Scientist: The target is a thioredoxin, a small redox protein, from an unclassified Streptomyces. Its sequence is: MALLTVTDVSFDTEVLHASGPVALLFWAEWAGAAKLVRAHLETVSDEYADRLTPAVLDIDQNPGTLPRYEETAIPVLMFFRDGAVAGKRVGAQSEGQIREFLDSLL

The binder is an antibody Fv, numbered sequentially along each chain, and starts as: VH: EVQLVESGGGVVQPGGSLRLSCVASGFTFSDSYMNWVRQAPGKGLEWVAFVSKGGRSKYYAESVRGRFTISRDDSKNTVFLQMDSLRPEDTAIYYCAKGPDASYSSYGIDYFDHWGQGTLVTVSS VL: QSALTQPASVSGSPGQSITISCTGTTSNIAMGNPVSWYQQHPGKAPKAIIFDDSKRPSGISNRFSGSKFGNTASLTISGLQAEDEADYYCAAPDIYIQWLFGGGTKVTVL

A model of the two together, with the target as the first chain:
Amino acid sequence: MALLTVTDVSFDTEVLHASGPVALLFWAEWAGAAKLVRAHLETVSDEYADRLTPAVLDIDQNPGTLPRYEETAIPVLMFFRDGAVAGKRVGAQSEGQIREFLDSLL
Amino acid sequence: EVQLVESGGGVVQPGGSLRLSCVASGFTFSDSYMNWVRQAPGKGLEWVAFVSKGGRSKYYAESVRGRFTISRDDSKNTVFLQMDSLRPEDTAIYYCAKGPDASYSSYGIDYFDHWGQGTLVTVSS
Amino acid sequence: QSALTQPASVSGSPGQSITISCTGTTSNIAMGNPVSWYQQHPGKAPKAIIFDDSKRPSGISNRFSGSKFGNTASLTISGLQAEDEADYYCAAPDIYIQWLFGGGTKVTVL
């Protein structure tokens, strides 16, 4: 499933004011573990097509969003619902860990 | 029984090319991430390349980026490593390694759950 | 490429317990990334013995146990046997590289 690309400019509209839940991965092109989580999210999101929007935000090009949530390291996967963070996972996440995270919040 | 069988290793001169193949059986190949991991003679293990399910994402160690290309053909249950501009420091046994089949694993935890026996690449003048 | 830090060798007598350390940094183990362990006999392919810090794949003896605290993961082999003589590698995802291995530990059974 294609991941939605979110920017600092689009974050409020595409994530906070989204009509449904958003699973947002904070990542960077140089970041090995974050790139693994991105690949896992791409695979897992095929199972959630109509229940959430899977998304990514590149922290190098969009440095303003992650600090709003007091995180300084990547990868970070956040689940947004109704304009608020309903959960987050820091560090490397497998497909199964992502499924467990999403299922617990849907 | 899960099996991973590498082939395509050999002796080449610096600047040469080789293409490694890894034929998989005993599991649903399309449901697994695939990796190449190498081991220089008398040395430890070094991750080389990763390809996601369906080939959507391909990642490389910095030491090989721009010279090696990983790919997969799910219709043939095969993962490939195209190695160009080979250097003496690329001399190693190259292992094909699979990640867990997340469709059948309750946790799908990342690790290299099965390995092939490896194929030797020697780069020398 | 940096490596997770392991002792070069560890030895023990049959029946003893030994522990192999794997020390990382905030970019890998200390940030909570899962650790896996691999056994490699001479001339053979590596074999997974521990994943997700402490879990054993099917078919791996419960003599092998894993743990993690802070930036250090540990592999313990209890009831040491001659066939445990091998090289052991830890691995974890890292902020900068997808998979980072330790330098390896040679276990000798005396």
């Amino acid at each position: 499933m294609a991941l939605l690309t979110v920017t600092d400019v689009s974050f409020d509209t595409e994530v906070l004011h989204a009509s449904g839940p958003v699973a947002l991965l904070f990542w960077a092109e140089w970041a090995g573990a974050a790139k693994l989580v991105r690949a896992h999210l791409e695979t897992v999101s095929d199972e959630y097509a109509d229940r959430l929007t899977p998304a990514v935000l590149d922290i190098d090009q969009n440095p303003g969003t992650l600090p709003r949530y007091e995180e300084t390291a990547i990868p970070v996967l956040m689940f947004f619902r109704d304009g608020a963070v309903a959960g987050k996972r820091v560090g490397a996440q497998s497909e199964g860990q992502i499924r467990e995270f999403l299922d617990s919040l849907l | 029984e899960v099996q991973l069988v590498e082939s395509g290793g050999g002796v080449v001169q610096p600047g040469g090319s080789l293409r490694l193949s890894c034929v998989a059986s005993g599991f649903t190949f399309s449901d697994s991430y695939m990796n190449w991991v190498r081991q220089a003679p008398g040395k430890g293990l070094e991750w080389v390349a990763f390809v996601s399910k369906g080939g959507r994402s391909k990642y490389y160690a910095e030491s090989v980026r721009g010279r090696f290309t990983i790919s997969r053909d799910d219709s043939k249950n095969t993962v490939f490593l195209q190695m160009d501009s080979l250097r003496p420091e690329d001399t190693a046994i190259y292992y094909c390694a699979k990640g867990p089949d997340a469709s059948y694993s309750s946790y799908g935890i990342d690790y290299f759950d099965h390995w092939g026996q490896g194929t030797l690449v020697t780069v020398s003048s | 490429q940096s490596a997770l830090t392991q002792p070069a060798s560890v030895s023990g007598s049959p029946g003893q317990s030994i522990t192999i350390s794997c020390t990382g940094t905030t970019s890998n183990i200390a940030m909570g990334n899962p650790v896996s362990w691999y056994q490699q006999h001479p001339g053979k392919a590596p074999k997974a013995i521990i994943f997700d810090d402490s879990k054993r794949p099917s078919g791996i003896s419960n003599r092998f146990s894993g743990s993690k605290f802070g930036n250090t993961a540990s592999l313990t082999i209890s009831g040491l046997q001659a066939e445990d003589e091998a090289d052991y590698y830890c691995a974890a995802p890292d902020i900068y590289i997808q998979w980072l291995f330790g330098g390896g530990t040679k276990v000798t059974v005396l």

Where does it sit?

Colleague: Mainly against two stretches of the target, Trp30 to Thr43 and Val90 to Gln97, each combining loop and helix. All structures here are models, and every binding outcome is a prediction drawn from them, not a measurement.

Scientist: What does arginine in place of light-chain Pro34, in CDR-L1, do?

Colleague: It is predicted to strengthen binding. Proline grazes target Ala92, while arginine just reaches Gln97. Light-chain Pro93 gains contact with target Leu36 and Tyr96 a backbone hydrogen bond to Gly32, though heavy-chain Tyr59 loses its bond to target Lys35. The benefit may come from CDR-L3 settling better. The swap joins the parent sequence, the best design so far.

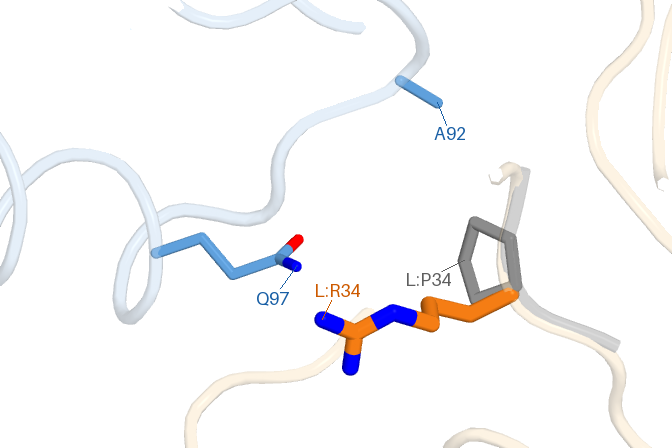
Arginine in place of light-chain Pro34 near target Ala92 and Gln97, with the old side chain gray, the new one orange and target residues blue. Only one of the repeated predictions is pictured each time, with dashes for its possible hydrogen bonds; a bond that most other predictions lack is treated as absent in the text.

Scientist: And proline in place of light-chain Gln98, in CDR-L3?

Colleague: That outperforms the parent sequence in silico and is kept. Both residues rest against target Gly32 and Leu36, and heavy-chain Tyr59 regains its bond to the target's Lys35 backbone. Proline may stiffen the loop and suit the greasy leucine better than an amide does.

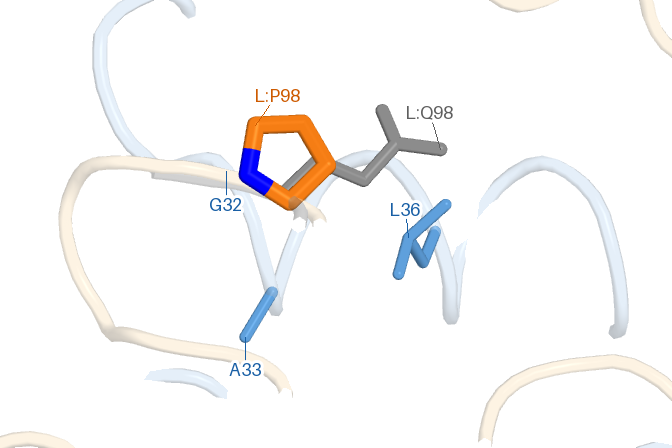
Proline in place of light-chain Gln98, with target Gly32, Ala33 and Leu36.

Scientist: What about glycine in place of heavy-chain Ser105, in CDR-H3?

Colleague: The predicted effect is positive, so it carries forward. Serine brushes target Gly96, and glycine has no lasting contact. However, heavy-chain Gly108 and Asp110 gain backbone hydrogen bonds with target Glu95 and Ser94, respectively. Glycine's flexibility probably lets the loop fit more closely.

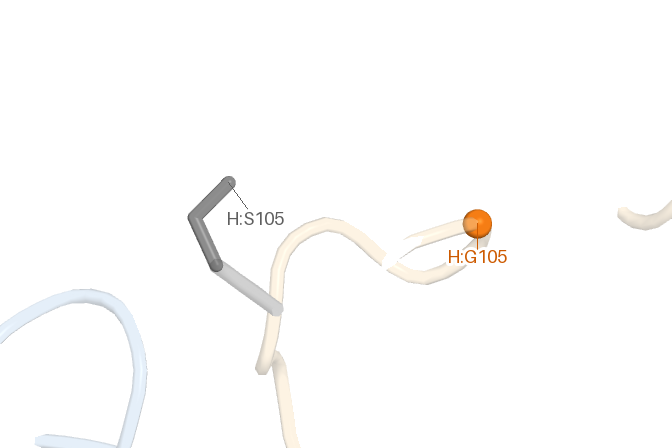
Glycine in place of heavy-chain Ser105, with the old binder overlaid on the new pose.

Scientist: The next step puts asparagine in place of light-chain Asp94, in CDR-L3.

Colleague: It is predicted to be very harmful. Aspartate's backbone bonds to that of target Ala33, whereas asparagine only skims Gly32 and Ala33. Heavy-chain Gly108 and Ile109 also lose their hold on target Glu95 to Gln97. Since the side chains are similar in size, the charge may help shape the loop.

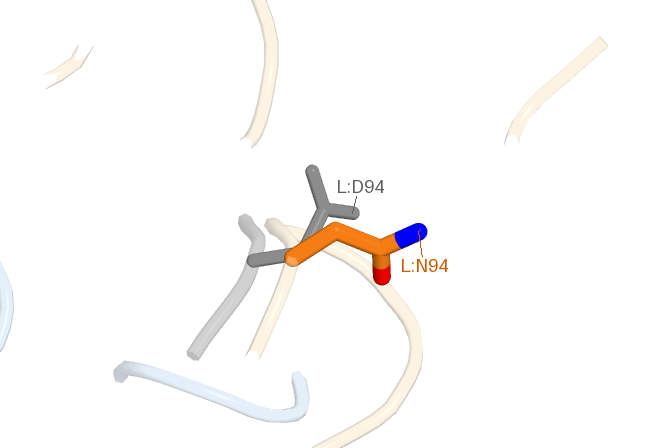
Asparagine in place of light-chain Asp94.

Scientist: How does methionine in place of heavy-chain Arg56, in CDR-H2, fare?

Colleague: It underperforms badly in silico. Arginine lightly touches target Met1 and Glu42, and methionine only Glu42. Such faint contacts explain little, but a positive charge may be useful near the target's acidic Glu42 and Asp46.

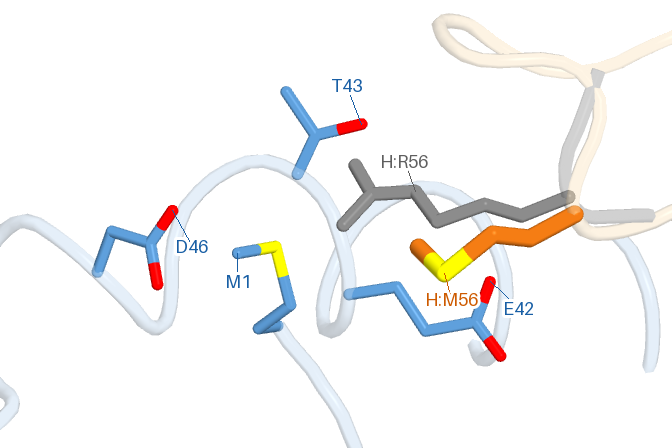
Methionine in place of heavy-chain Arg56, with target Met1, Glu42, Thr43 and Asp46.

Scientist: And valine in place of heavy-chain Tyr33, in CDR-H1?

Colleague: It is predicted to weaken binding. Tyrosine lies against target His40 and Glu95 and hydrogen-bonds to Thr43, Glu95 and the Ala39 backbone, bridging both stretches. Valine, short and without a hydroxyl, hardly reaches His40. Heavy-chain Gly108 also loses its bonds to target Glu95 and Gly96.

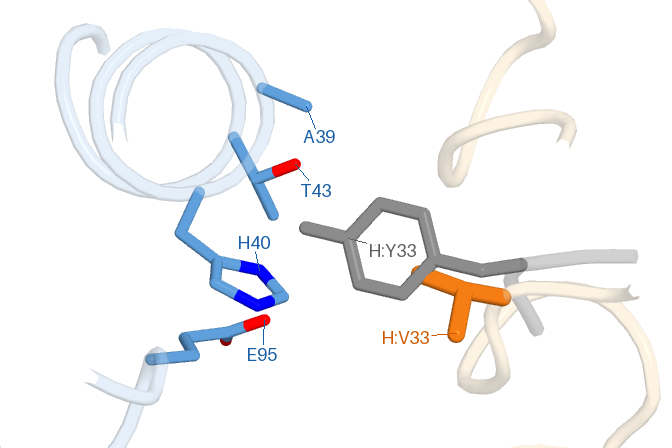
Valine in place of heavy-chain Tyr33, with target Ala39, His40, Thr43 and Glu95.

Scientist: What happens with aspartate in place of light-chain Pro93, in CDR-L3?

Colleague: The predicted effect is strongly negative. Proline nestles against target Leu36 and Ala92, while the variant has no reliable placement on the target. A charge probably suits this nonpolar spot poorly, and the loop loses proline's rigidity.

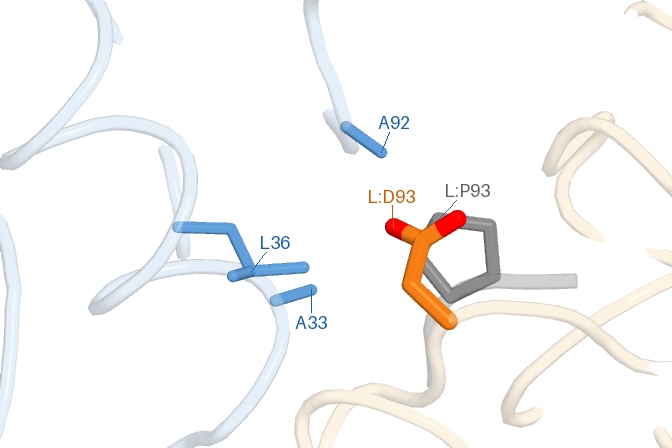
Aspartate in place of light-chain Pro93, with target Ala33, Leu36 and Ala92.

Scientist: Take serine in place of heavy-chain Asp110, in CDR-H3.

Colleague: That is predicted to weaken binding greatly. Aspartate leans on target His40, hydrogen-bonds to it and makes a backbone bond with Ser94. With serine the modeled complex is uncertain, so I can only infer that the carboxylate's reach or charge is missed.

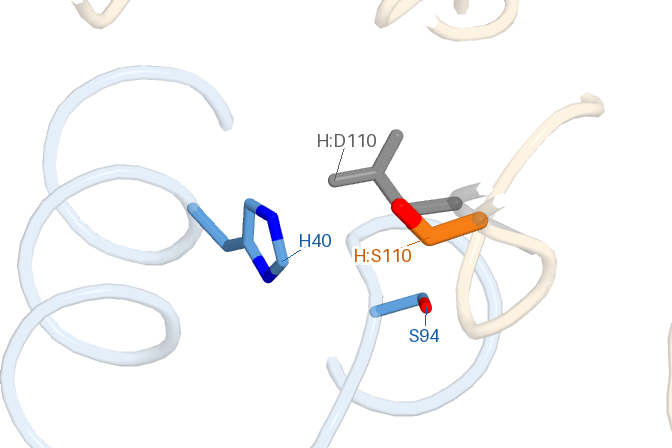
Serine in place of heavy-chain Asp110, overlaid on the earlier pose with target His40 and Ser94.

Scientist: And tyrosine in place of its neighbor, heavy-chain Ile109?

Colleague: It is predicted to be harmless but no improvement, so isoleucine stays. Isoleucine sits against target Gln97, while tyrosine just grazes Ser94. Heavy-chain Asp110 loses its hydrogen bonds to target His40 and Ser94, but new contacts from Gly108 and Asp110 to that serine may compensate.

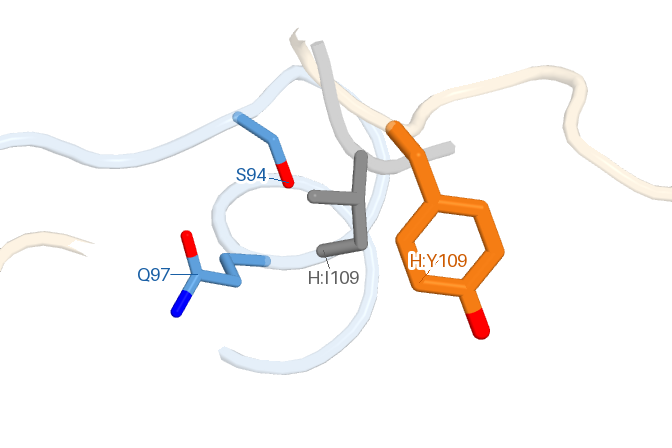
Tyrosine in place of heavy-chain Ile109, with target Ser94 and Gln97.

Scientist: What of valine in place of light-chain Trp99, in CDR-L3?

Colleague: It is predicted to be severely harmful. Tryptophan covers target Leu36, and with valine the model finds no dependable binding arrangement. Valine is hydrophobic too, so the broad ring is probably what matters.

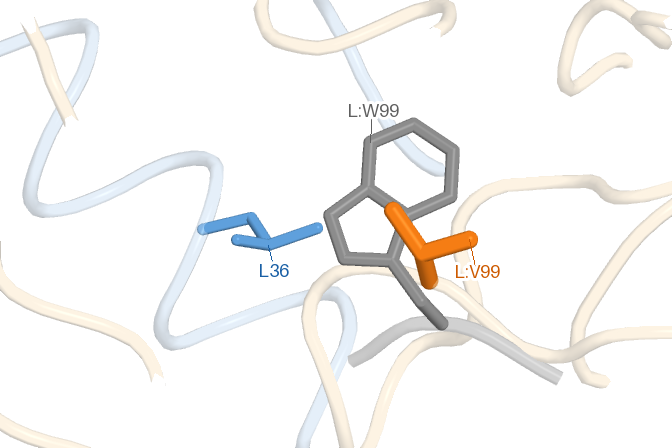
Valine in place of light-chain Trp99, overlaid on the earlier pose with target Leu36.

Scientist: Suppose we have aspartate in place of heavy-chain Tyr104, in CDR-H3.

Colleague: It underperforms by a wide margin in silico. Neither residue touches the target consistently, yet heavy-chain Tyr33, Gly108 and Ile109 lose contacts with target Ala39, Gly96 and Gln97, respectively. The tyrosine may support the loop's shape.

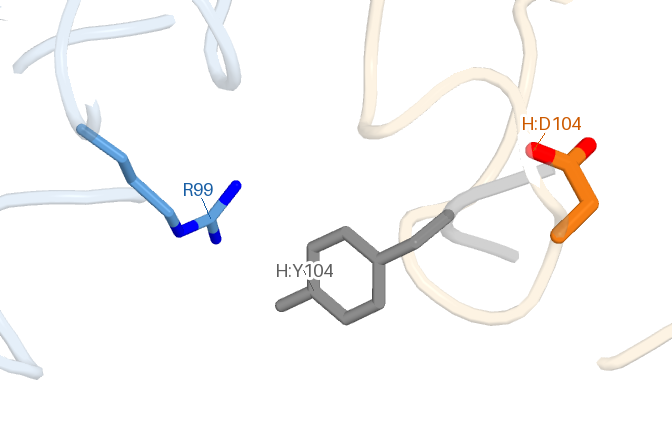
Aspartate in place of heavy-chain Tyr104, with target Arg99.

Scientist: Back in CDR-L1, what about histidine in place of light-chain Arg34?

Colleague: The predicted effect is sharply negative. Histidine brushes target Ala92 and Ser94 as well as the Gln97 that arginine reaches, and heavy-chain Arg56 even gains a salt bridge with target Asp46. The contacts don't account for this loss. Arginine's length or charge may be what both histidine and proline lack.

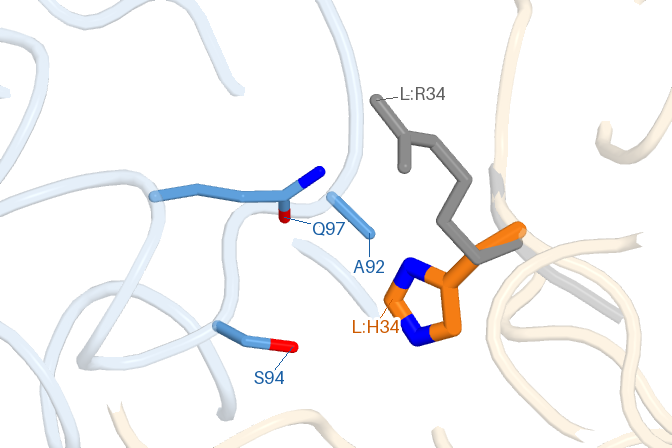
Histidine in place of light-chain Arg34, with target Ala92, Ser94 and Gln97.

Scientist: And glutamine in place of heavy-chain Asp110?

Colleague: It is predicted to be highly harmful. No trustworthy pose emerges to replace aspartate's arrangement with target His40 and Ser94. With both a shorter and a longer neutral residue faring poorly, the position seems to need the negative charge or aspartate's exact geometry.

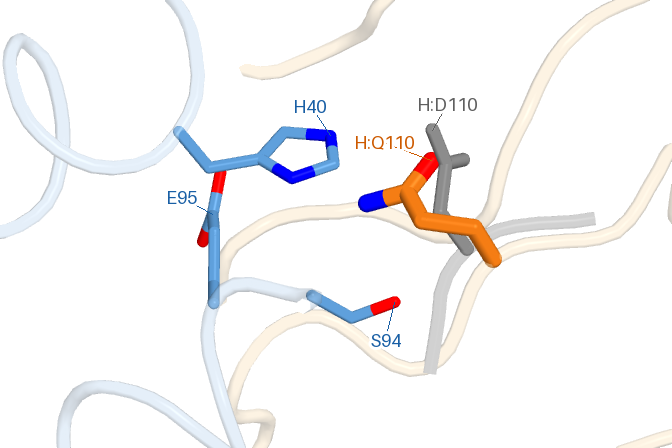
Glutamine in place of heavy-chain Asp110, overlaid on the earlier pose with target His40, Ser94 and Glu95.

Scientist: How about leucine in place of heavy-chain Phe50, at CDR-H2?

Colleague: That swap is predicted to weaken binding substantially. Phenylalanine presses against target Leu36 and Ala39, while leucine keeps no regular contact. The binder shifts, and heavy-chain Lys53 loses target Thr43 while Gly108 loses Glu95 and Gly96. The flat ring likely helps seat the whole antibody.

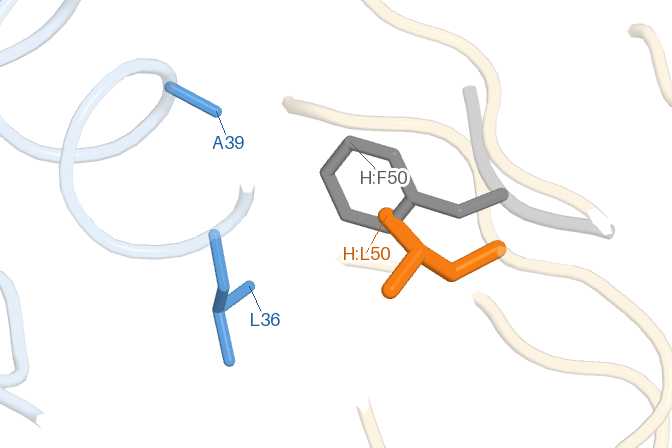
Leucine in place of heavy-chain Phe50, with target Leu36 and Ala39.

Scientist: What does aspartate in place of heavy-chain Gly108, in CDR-H3, give?

Colleague: A large negative predicted effect. Glycine's backbone bonds to those of target Glu95 and Gly96, whereas aspartate makes a backbone bond with Ser94 instead. Heavy-chain Tyr107 gains contact with target Gly96 and Glu100, but Tyr33 and Asp110 lose hydrogen bonds. A side chain, especially an acidic one near Glu95, probably hinders the close approach.

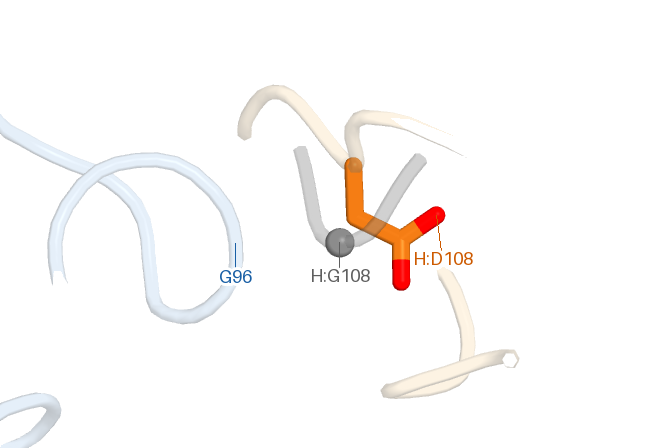
Aspartate in place of heavy-chain Gly108, with target Gly96.

Scientist: And glutamine in place of light-chain Asp94?

Colleague: It heavily underperforms in silico. Aspartate holds a backbone bond with target Ala33, but the glutamine variant cannot be placed with any certainty. Both amides fare poorly here, which fits a structural role for the carboxylate.

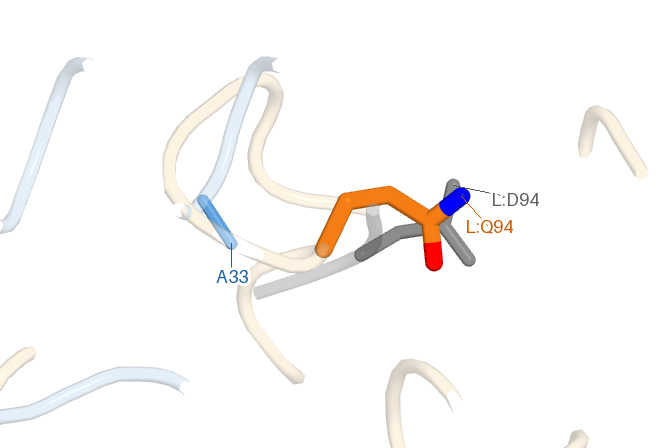
Glutamine in place of light-chain Asp94, overlaid on the earlier pose with target Ala33.

Scientist: What about threonine in place of light-chain Pro93?

Colleague: It is predicted to weaken binding a great deal. Threonine keeps proline's contact with target Ala92 but trades Leu36 for Ala33. Heavy-chain Ile109 and Asp110 lose contacts with target Gln97 and Ser94, although Arg56 gains a salt bridge with Asp46. Threonine is uncharged, so aspartate's charge was probably not the whole problem: proline's nonpolar, rigid ring seems important.

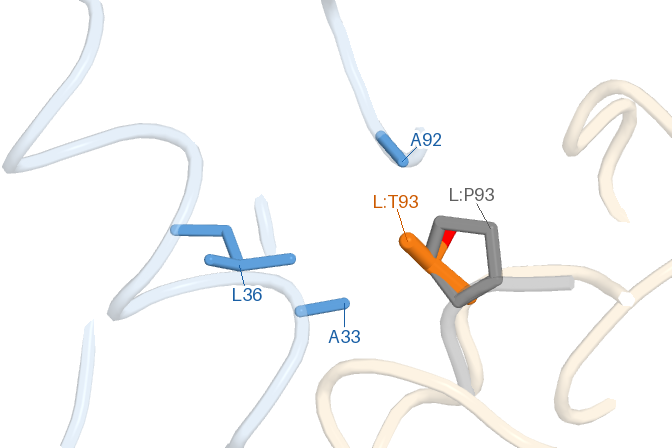
Threonine in place of light-chain Pro93, with target Ala33, Leu36 and Ala92.

Scientist: Which design comes out best overall?

Colleague: The one carrying light-chain Arg34 and Pro98 and heavy-chain Gly105. It far outperforms the start in silico, and its interface is modeled with confidence. Its sequence is: VH: EVQLVESGGGVVQPGGSLRLSCVASGFTFSDSYMNWVRQAPGKGLEWVAFVSKGGRSKYYAESVRGRFTISRDDSKNTVFLQMDSLRPEDTAIYYCAKGPDASYGSYGIDYFDHWGQGTLVTVSS VL: QSALTQPASVSGSPGQSITISCTGTTSNIAMGNRVSWYQQHPGKAPKAIIFDDSKRPSGISNRFSGSKFGNTASLTISGLQAEDEADYYCAAPDIYIPWLFGGGTKVTVL

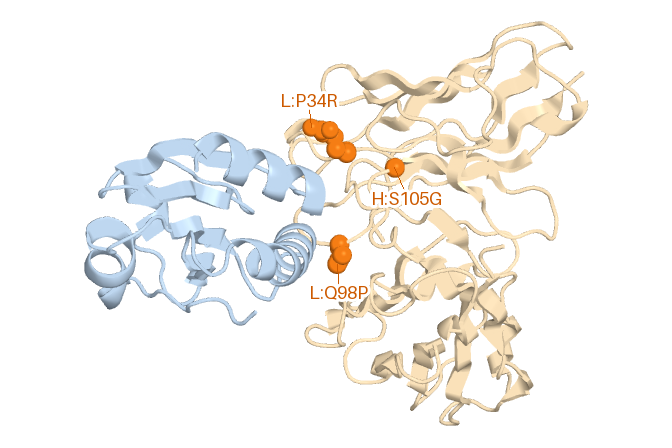
The final complex, with the target pale blue, the binder pale orange and side chains that differ from the start as orange spheres.

Scientist: So what does this target want from a binder?

Colleague: The predictions favor nonpolar rings around target Leu36: heavy-chain Phe50 and light-chain Pro93, Pro98 and Trp99. Around target His40 and Ser94 to Gly96, they favor a hydrogen-bonding aromatic at heavy-chain Tyr33, a carboxylate at Asp110 and a bare backbone at Gly108.

They also favor residues that may act through loop shape or charge: light-chain Arg34 and Asp94, and heavy-chain Arg56, Tyr104 and Gly105. Heavy-chain position 109 tolerates tyrosine. They argue against shrinking the aromatics, putting polar residues at light-chain 93, adding a side chain at heavy-chain 108, or neutralizing those aspartates and arginines.